Minibinder variants against a cytosolic protein from Bacillales

The starting design is an 85-residue minibinder that lays its first two helices against helices and loops of a cytosolic protein from Bacillales. All structures and binding effects described here are computed, and none is measured in a laboratory.

Target, possibly one domain of the full protein: MKTIYDVQQLLKRYGTFVYTGNRLGDLELMDMELTELYKWDFINGEDYTMAKLLLRSEISKVEKEKRGNV

Starting design: SAAALLRFRIRVLRSMHRLGFSKRTIIEFYRASGGSASRGVREAAALVRSSPRRARRQLAEDVAEAARELLGEDLLREYERALLQ

Computed backbone of the complex, before any changes:
């Protein structure tokens, strides 16, 4: 688990697909689904922890870019 | 909305868990019910129709309640139509 692509592939196993092109919104949906999959024990704690860190980092980058570009 | 569909799918799997469905069956439903609200409600109806008799009524009610609250009346009607198939 090293990239957002890896997180996307993990989530696709559970029917998640067809993102809208709004990157922040799509990342937040991924974060919500990741949390539920872990809560229900569909994914292990190691995958959850790594995917969560990757998502938080990417969301933070996108939020900073939007503030800086506004 | 994608968030509403996700919440609907989670509500259904919570009901399945309470009603004693296996984790394998729950995962299979979850994987099948993504993508669109129409697909979600049709897959939930198929699940109800194939469910053990002991769980069928309660699961059908739980799905209907979730569809009404999270997806709205049009999708609830689609679910009800699919349930009669």
């Amino acid at each position: 688990m090293k990239t957002i692509y890896d997180v996307q592939q993990l989530l696709k196993r559970y029917g998640t697909f067809v993102y809208t092109g709004n990157r922040l919104g799509d990342l937040e949906l991924m974060d919500m689904e990741l949390t539920e999959l872990y809560k229900w024990d569909f994914i292990n704690g190691e995958d959850y922890t790594m995917a969560k860190l990757l998502l938080r980092s990417e969301i933070s980058k996108v939020e900073k870019e939007k503030r800086g570009n506004v | 909305s994608a968030a509403a569909l996700l919440r609907f799918r989670i509500r259904v799997l919570r009901s399945m868990h309470r009603l004693g469905f296996s984790k394998r069956t729950i995962i299979e439903f979850y994987r099948a019910s993504g993508g669109s609200a129409s697909r979600g409600v049709r897959e939930a109806a198929a699940l109800v129709r194939s469910s053990p008799r002991r769980a069928r009524r309660q699961l059908a009610e739980d799905v209907a309640e979730a569809a009404r609250e999270l997806l709205g009346e049009d999708l609830l009607r689609e679910y009800e139509r699919a349930l009669l198939q």

On binder helix 1, Leu6, Ile10, Leu13, Arg14 and His17 cover a strip of the target running from Met32 to Trp40 and Phe42, while the binder's Arg9 reaches the target backbone. On binder helix 2, Lys23, Ile27, Tyr30 and Arg31 face the surface around target Tyr14, Leu37 and Phe42. Each mutant is made from the running best, initially the starting design, and compared with it. All swaps are in the binder.

The first mutant, I27S, replaces a helix 2 isoleucine that rests against target Phe42. The swap is worth a look, because it is predicted to impair binding. The mutant cannot be placed reliably on the target, probably because small, polar serine is poor cover for an aromatic ring.

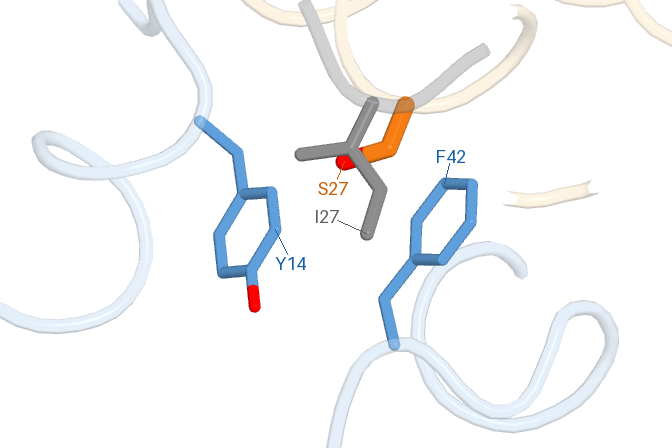
I27S beside target Tyr14 and Phe42, with the old side chain gray, the new one orange and target residues blue. These views use one predicted model apiece and draw its polar contacts as dashes; a bond that most other predictions lack is treated as absent in the text.

The next mutant pairs A2S in helix 1 with G34S in the loop after helix 2. The alanine grazes target Leu29, and the glycine grazes target Gly15. Note on this pair: predicted binding goes down. No dependable model of the complex emerges, and the loss cannot be assigned to either serine.

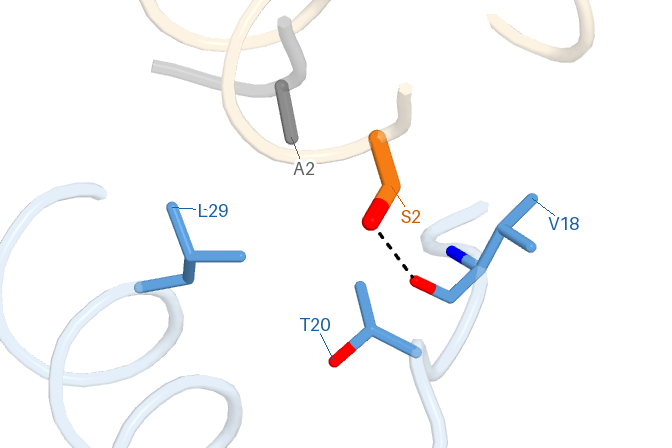
A2S with target Val18, Thr20 and Leu29.

R9K and I26M come together. Binder Arg9 hydrogen-bonds to the backbone of target Tyr14, and binder Ile26, on helix 2, just reaches target Phe42. The change is about neutral for predicted binding and is not kept. The lysine loses the hydrogen bond and only brushes target Tyr14 and Gly15, while the methionine meets target Trp40 and binder Ala2 gains contact with target Val18. A loss and a gain may be cancelling.

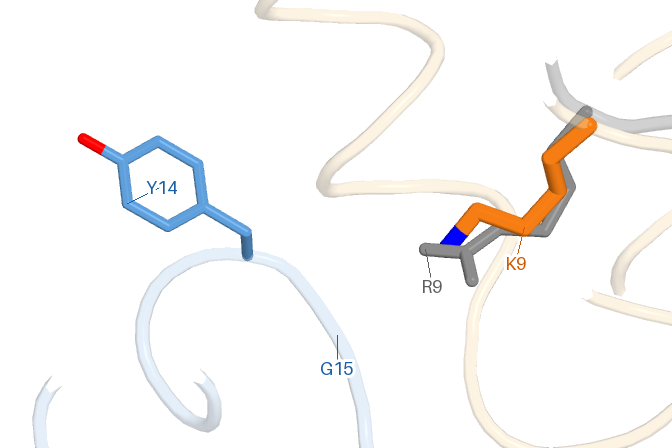
R9K with target Tyr14 and Gly15.

G34F puts an aromatic ring on the loop glycine that skims target Gly15. It deserves a look, because it impairs modelled binding. The mutant's position on the target is uncertain; the loop may need glycine's flexibility or lack room for a side chain.

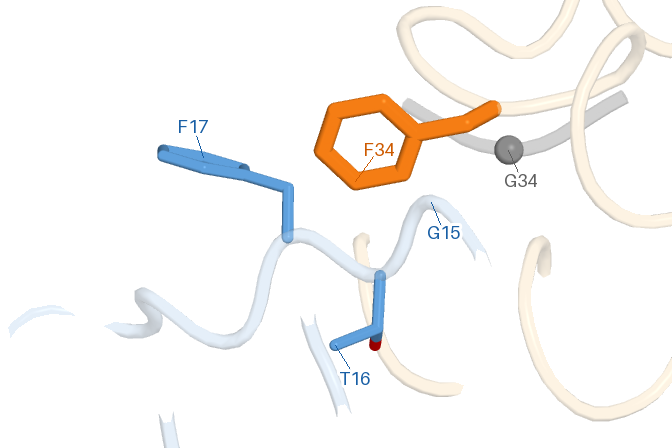
G34F with target Gly15, Thr16 and Phe17.

L6N replaces the helix 1 leucine lying across target Met32 and Glu33. Note on L6N: computed binding goes down. There are no trustworthy new contacts to read, but a polar amide probably suits the target methionine less well than leucine's hydrocarbon does.

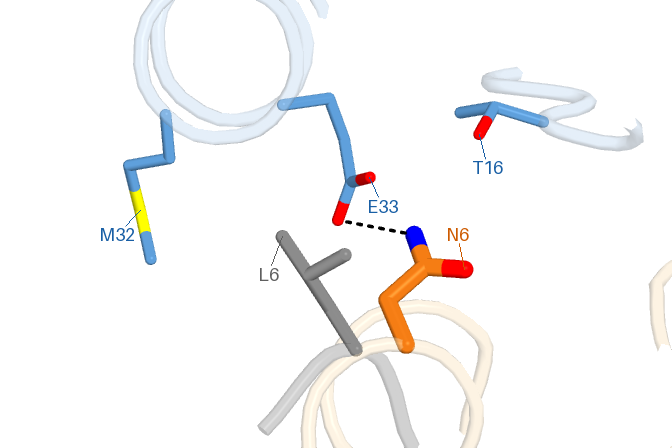
L6N with target Thr16, Met32 and Glu33.

Y30H alters the helix 2 tyrosine that nestles among target Tyr14, Leu37 and Phe42 and hydrogen-bonds to target Glu33. The change hurts predicted binding. The bound arrangement is unresolved, though a smaller, more polar ring would be expected to fill this hydrophobic site less well.

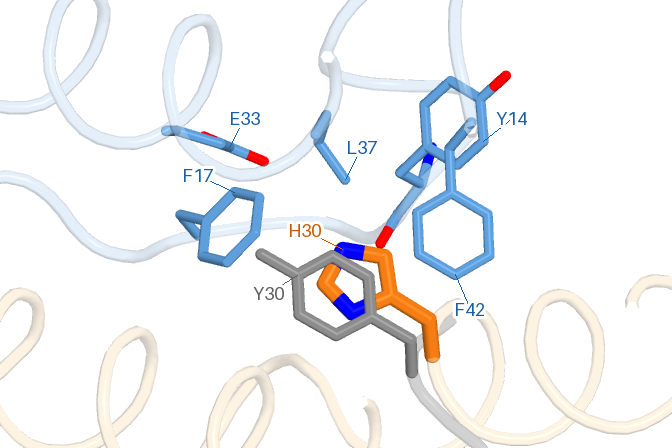
Y30H with target Tyr14, Phe17, Glu33, Leu37 and Phe42.

Y30I puts a branched aliphatic side chain in place of that same tyrosine. It merits attention, because it is expected to impair binding. Again the binder has no reliable placement. Taken with histidine, this suggests that neither a ring nor hydrophobicity is enough, and that the site favors tyrosine's combination of size and hydroxyl.

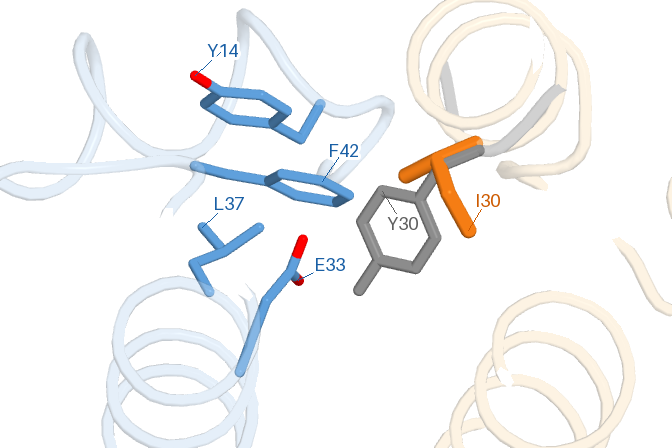
Y30I, laid onto the earlier design's pose, with target Tyr14, Glu33, Leu37 and Phe42.

L6F exchanges the leucine over target Met32 and Glu33 for an aromatic residue. Note on L6F: predicted binding goes up, and this mutant becomes the running best. The ring keeps those neighbors and also reaches target Leu29 and Glu36. Its broad face likely covers more nonpolar surface, including the carbon stems of the glutamates.

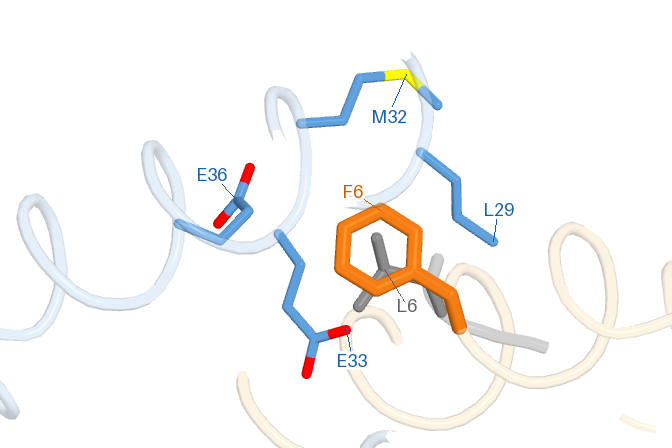
L6F with target Leu29, Met32, Glu33 and Glu36.

R9K now comes alone, replacing the arginine bonded to the backbone of target Tyr14. The change hurts computed binding. Here lysine keeps the hydrogen bond, and binder Lys23 gains a salt bridge to target Asp41, so the contacts do not explain the loss.

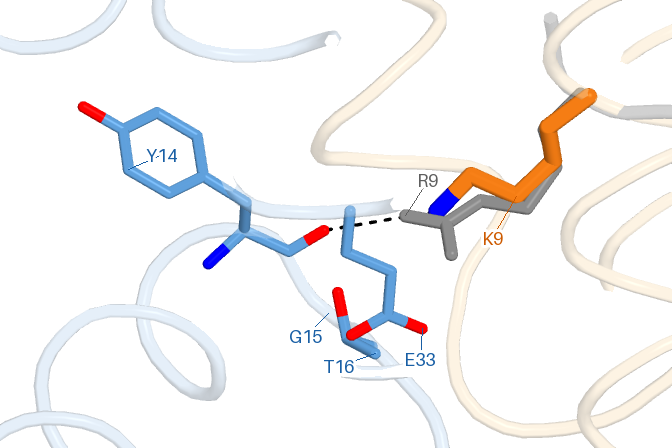
R9K with target Tyr14, Gly15, Thr16 and Glu33.

G35S changes a loop glycine whose backbone hydrogen-bonds to that of target Gly15. It is worth a look, because it hardly moves predicted binding; the running best keeps its glycine. Serine makes only glancing contact with target Gly15 and Phe17, which suggests that the backbone bond contributes little.

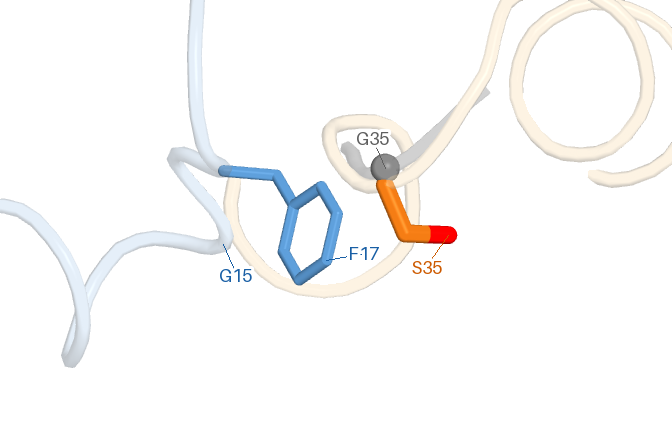
G35S with target Gly15 and Phe17.

I26M, by itself, replaces the helix 2 isoleucine at the fringe of target Phe42. Note on I26M: predicted binding goes up sharply, and the swap joins L6F in the running best. Methionine lies against target Trp40, probably because its longer, flexible chain reaches a ring that isoleucine cannot. Binder Lys23 also gains the salt bridge to target Asp41, but that appears with R9K too, so it is a less likely explanation.

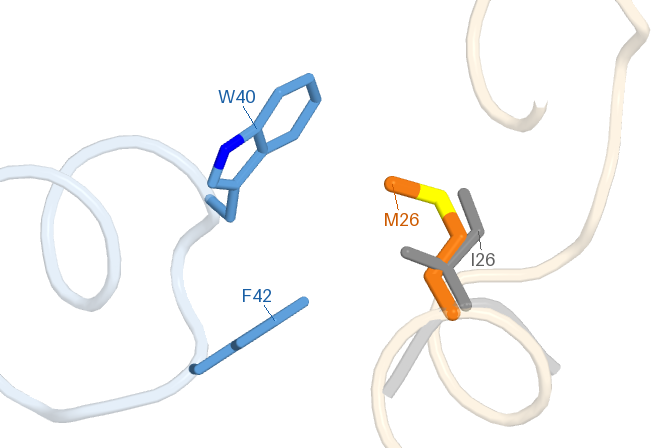
I26M with target Trp40 and Phe42.

F6V and I10N change adjacent turns of helix 1. The phenylalanine spans target Leu29, Met32, Glu33 and Glu36, and the isoleucine leans on target Glu36. The change hurts modelled binding badly. Valine holds only target Met32 and Glu33, while asparagine stays against target Glu36 and adds a hydrogen bond to target Trp40. Lost hydrophobic cover seems to outweigh that bond, though either swap could be responsible.

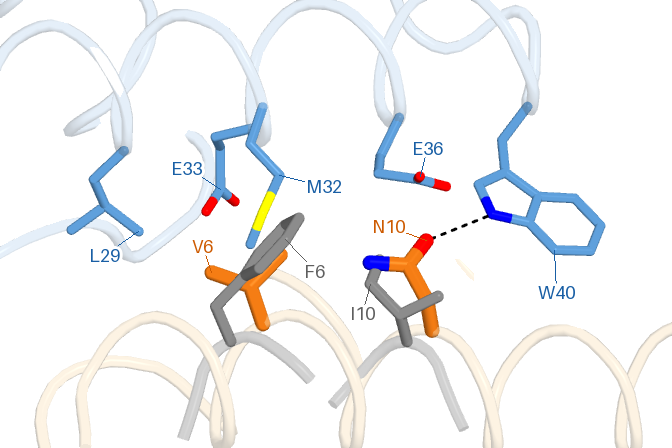
F6V and I10N with target Leu29, Met32, Glu33, Glu36 and Trp40.

G34F returns on the present running best, where the glycine lightly touches target Gly15 and Phe17. It deserves attention, because it severely impairs predicted binding. The complex is again poorly defined. A loss on both backgrounds supports the idea that this loop position cannot take bulk.

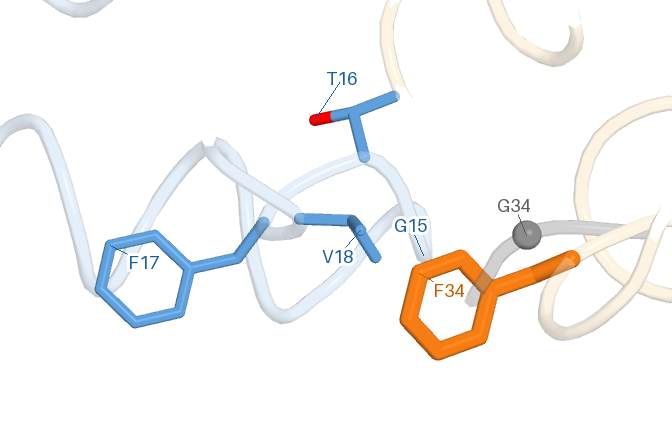
G34F with target Gly15, Thr16, Phe17 and Val18.

R14K replaces a helix 1 arginine that lies on target Trp40, near the like charge of target Lys39. Note on R14K: computed binding stays about where it is, and the swap is not kept. Lysine still covers the tryptophan, and the close approach of charges is gone. Either long side chain seems to serve, and the repulsion is probably minor.

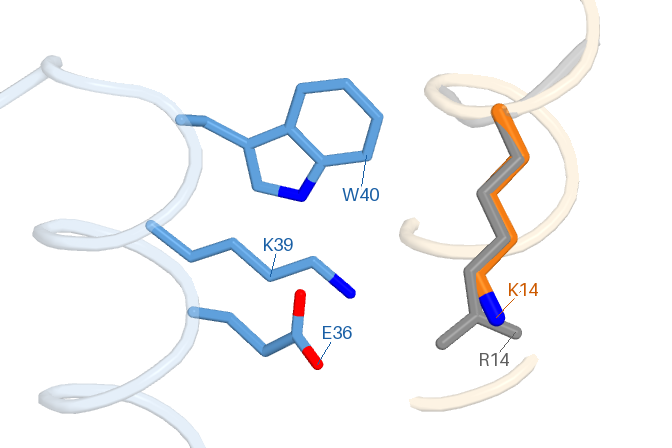
R14K with target Glu36, Lys39 and Trp40.

F6Y with M26Q adds a hydroxyl to the ring over target Leu29 and Met32 and puts an amide in place of the methionine on target Trp40. The change greatly hurts predicted binding. No credible placement results. Both swaps bring polar groups to packing positions, where shedding water may be costly, but their effects cannot be separated.

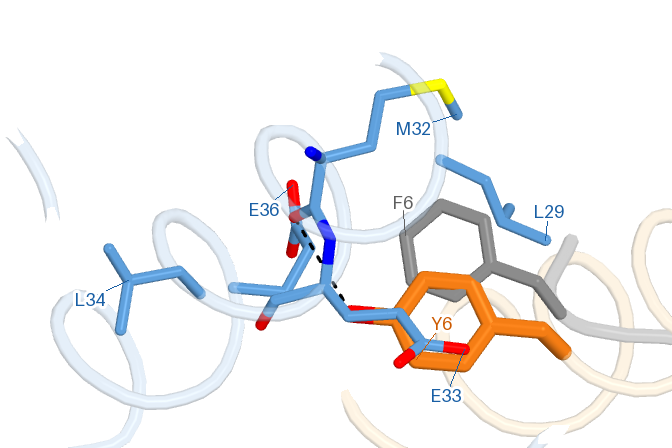
F6Y with target Leu29, Met32, Glu33, Leu34 and Glu36.

A3L and F6I both fall in helix 1, where the alanine skims target Leu29 and the phenylalanine stretches from there to target Glu36. The pair is worth a look, because it strongly impairs modelled binding. Leucine settles on target Leu29 and Met32, but isoleucine retains only target Met32. The added leucine apparently cannot make up for the missing ring.

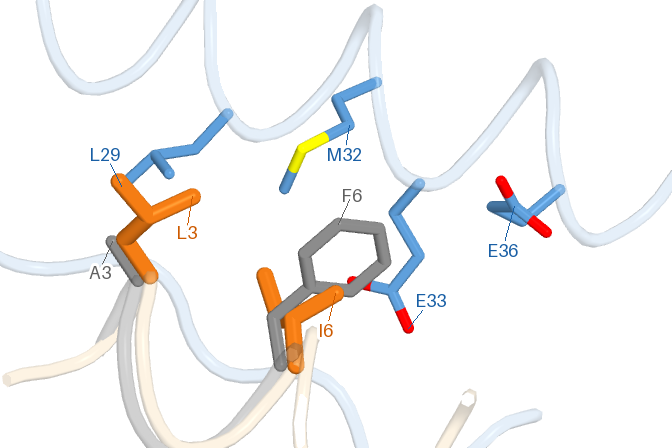
F6I and A3L with target Leu29, Met32, Glu33 and Glu36.

R9T and I10R replace the arginine bonded to the backbone of target Tyr14 and the isoleucine against target Glu36. Note on these swaps: predicted binding goes down steeply. The model is too uncertain to show contacts. Threonine may be too short to reach the target backbone, and the new arginine may fit poorly despite the nearby glutamate.

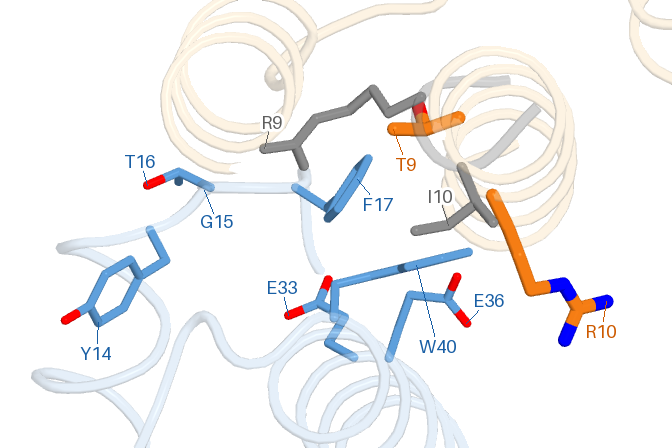
R9T and I10R with target Tyr14, Gly15, Thr16, Phe17, Glu33, Glu36 and Trp40.

A3L now comes with R31A. Binder Ala3 grazes target Leu29, while binder Arg31, on helix 2, hydrogen-bonds to the backbone of target Arg13 and rests on target Tyr14. The change helps predicted binding, and both swaps enter the running best. Leucine contacts target Met32, and the new alanine stays against target Tyr14 without the hydrogen bond. Added hydrophobic contact may help, as may alanine's preference for helices, but neither swap is tested alone.

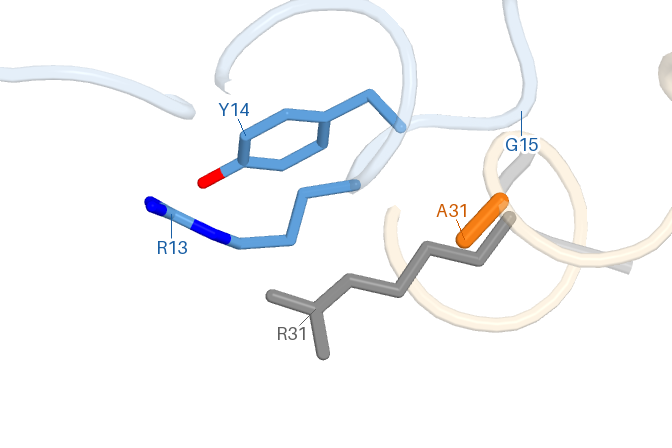
R31A with target Arg13, Tyr14 and Gly15.

The best design overall carries A3L, L6F, I26M and R31A. It is predicted to bind far better than the start, and its interface is modelled with confidence.

Final design: SALALFRFRIRVLRSMHRLGFSKRTMIEFYAASGGSASRGVREAAALVRSSPRRARRQLAEDVAEAARELLGEDLLREYERALLQ

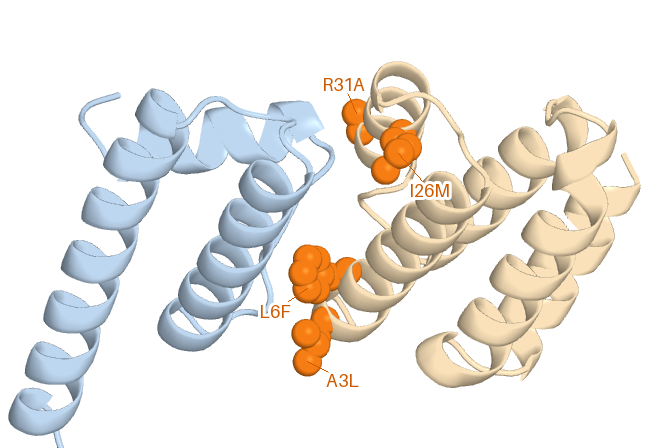
The whole final complex, with the target pale blue, the binder pale orange and side chains that differ from the start as orange spheres.

Against this target, the predictions favor broad hydrophobic cover from both binder helices. They prefer phenylalanine at binder position 6, over target Leu29, Met32, Glu33 and Glu36, and methionine at position 26, against target Trp40 and Phe42. They also favor keeping binder Ile27 and Tyr30 on target Tyr14 and Phe42, with the binder's tyrosine bonded to target Glu33. Arginine is preferred at binder position 9, where in the final model it both bonds to the backbone of target Tyr14 and forms a salt bridge with target Glu33. Binder Leu3 and Ala31 are favored as a pair. Binder Ile10, Leu13, His17 and Lys23 complete the interface but are not tested individually, while position 14 tolerates lysine and position 35 serine. The predictions argue against bulk at binder Gly34, against shortening binder Arg9, and against smaller or more polar side chains at the main packing positions.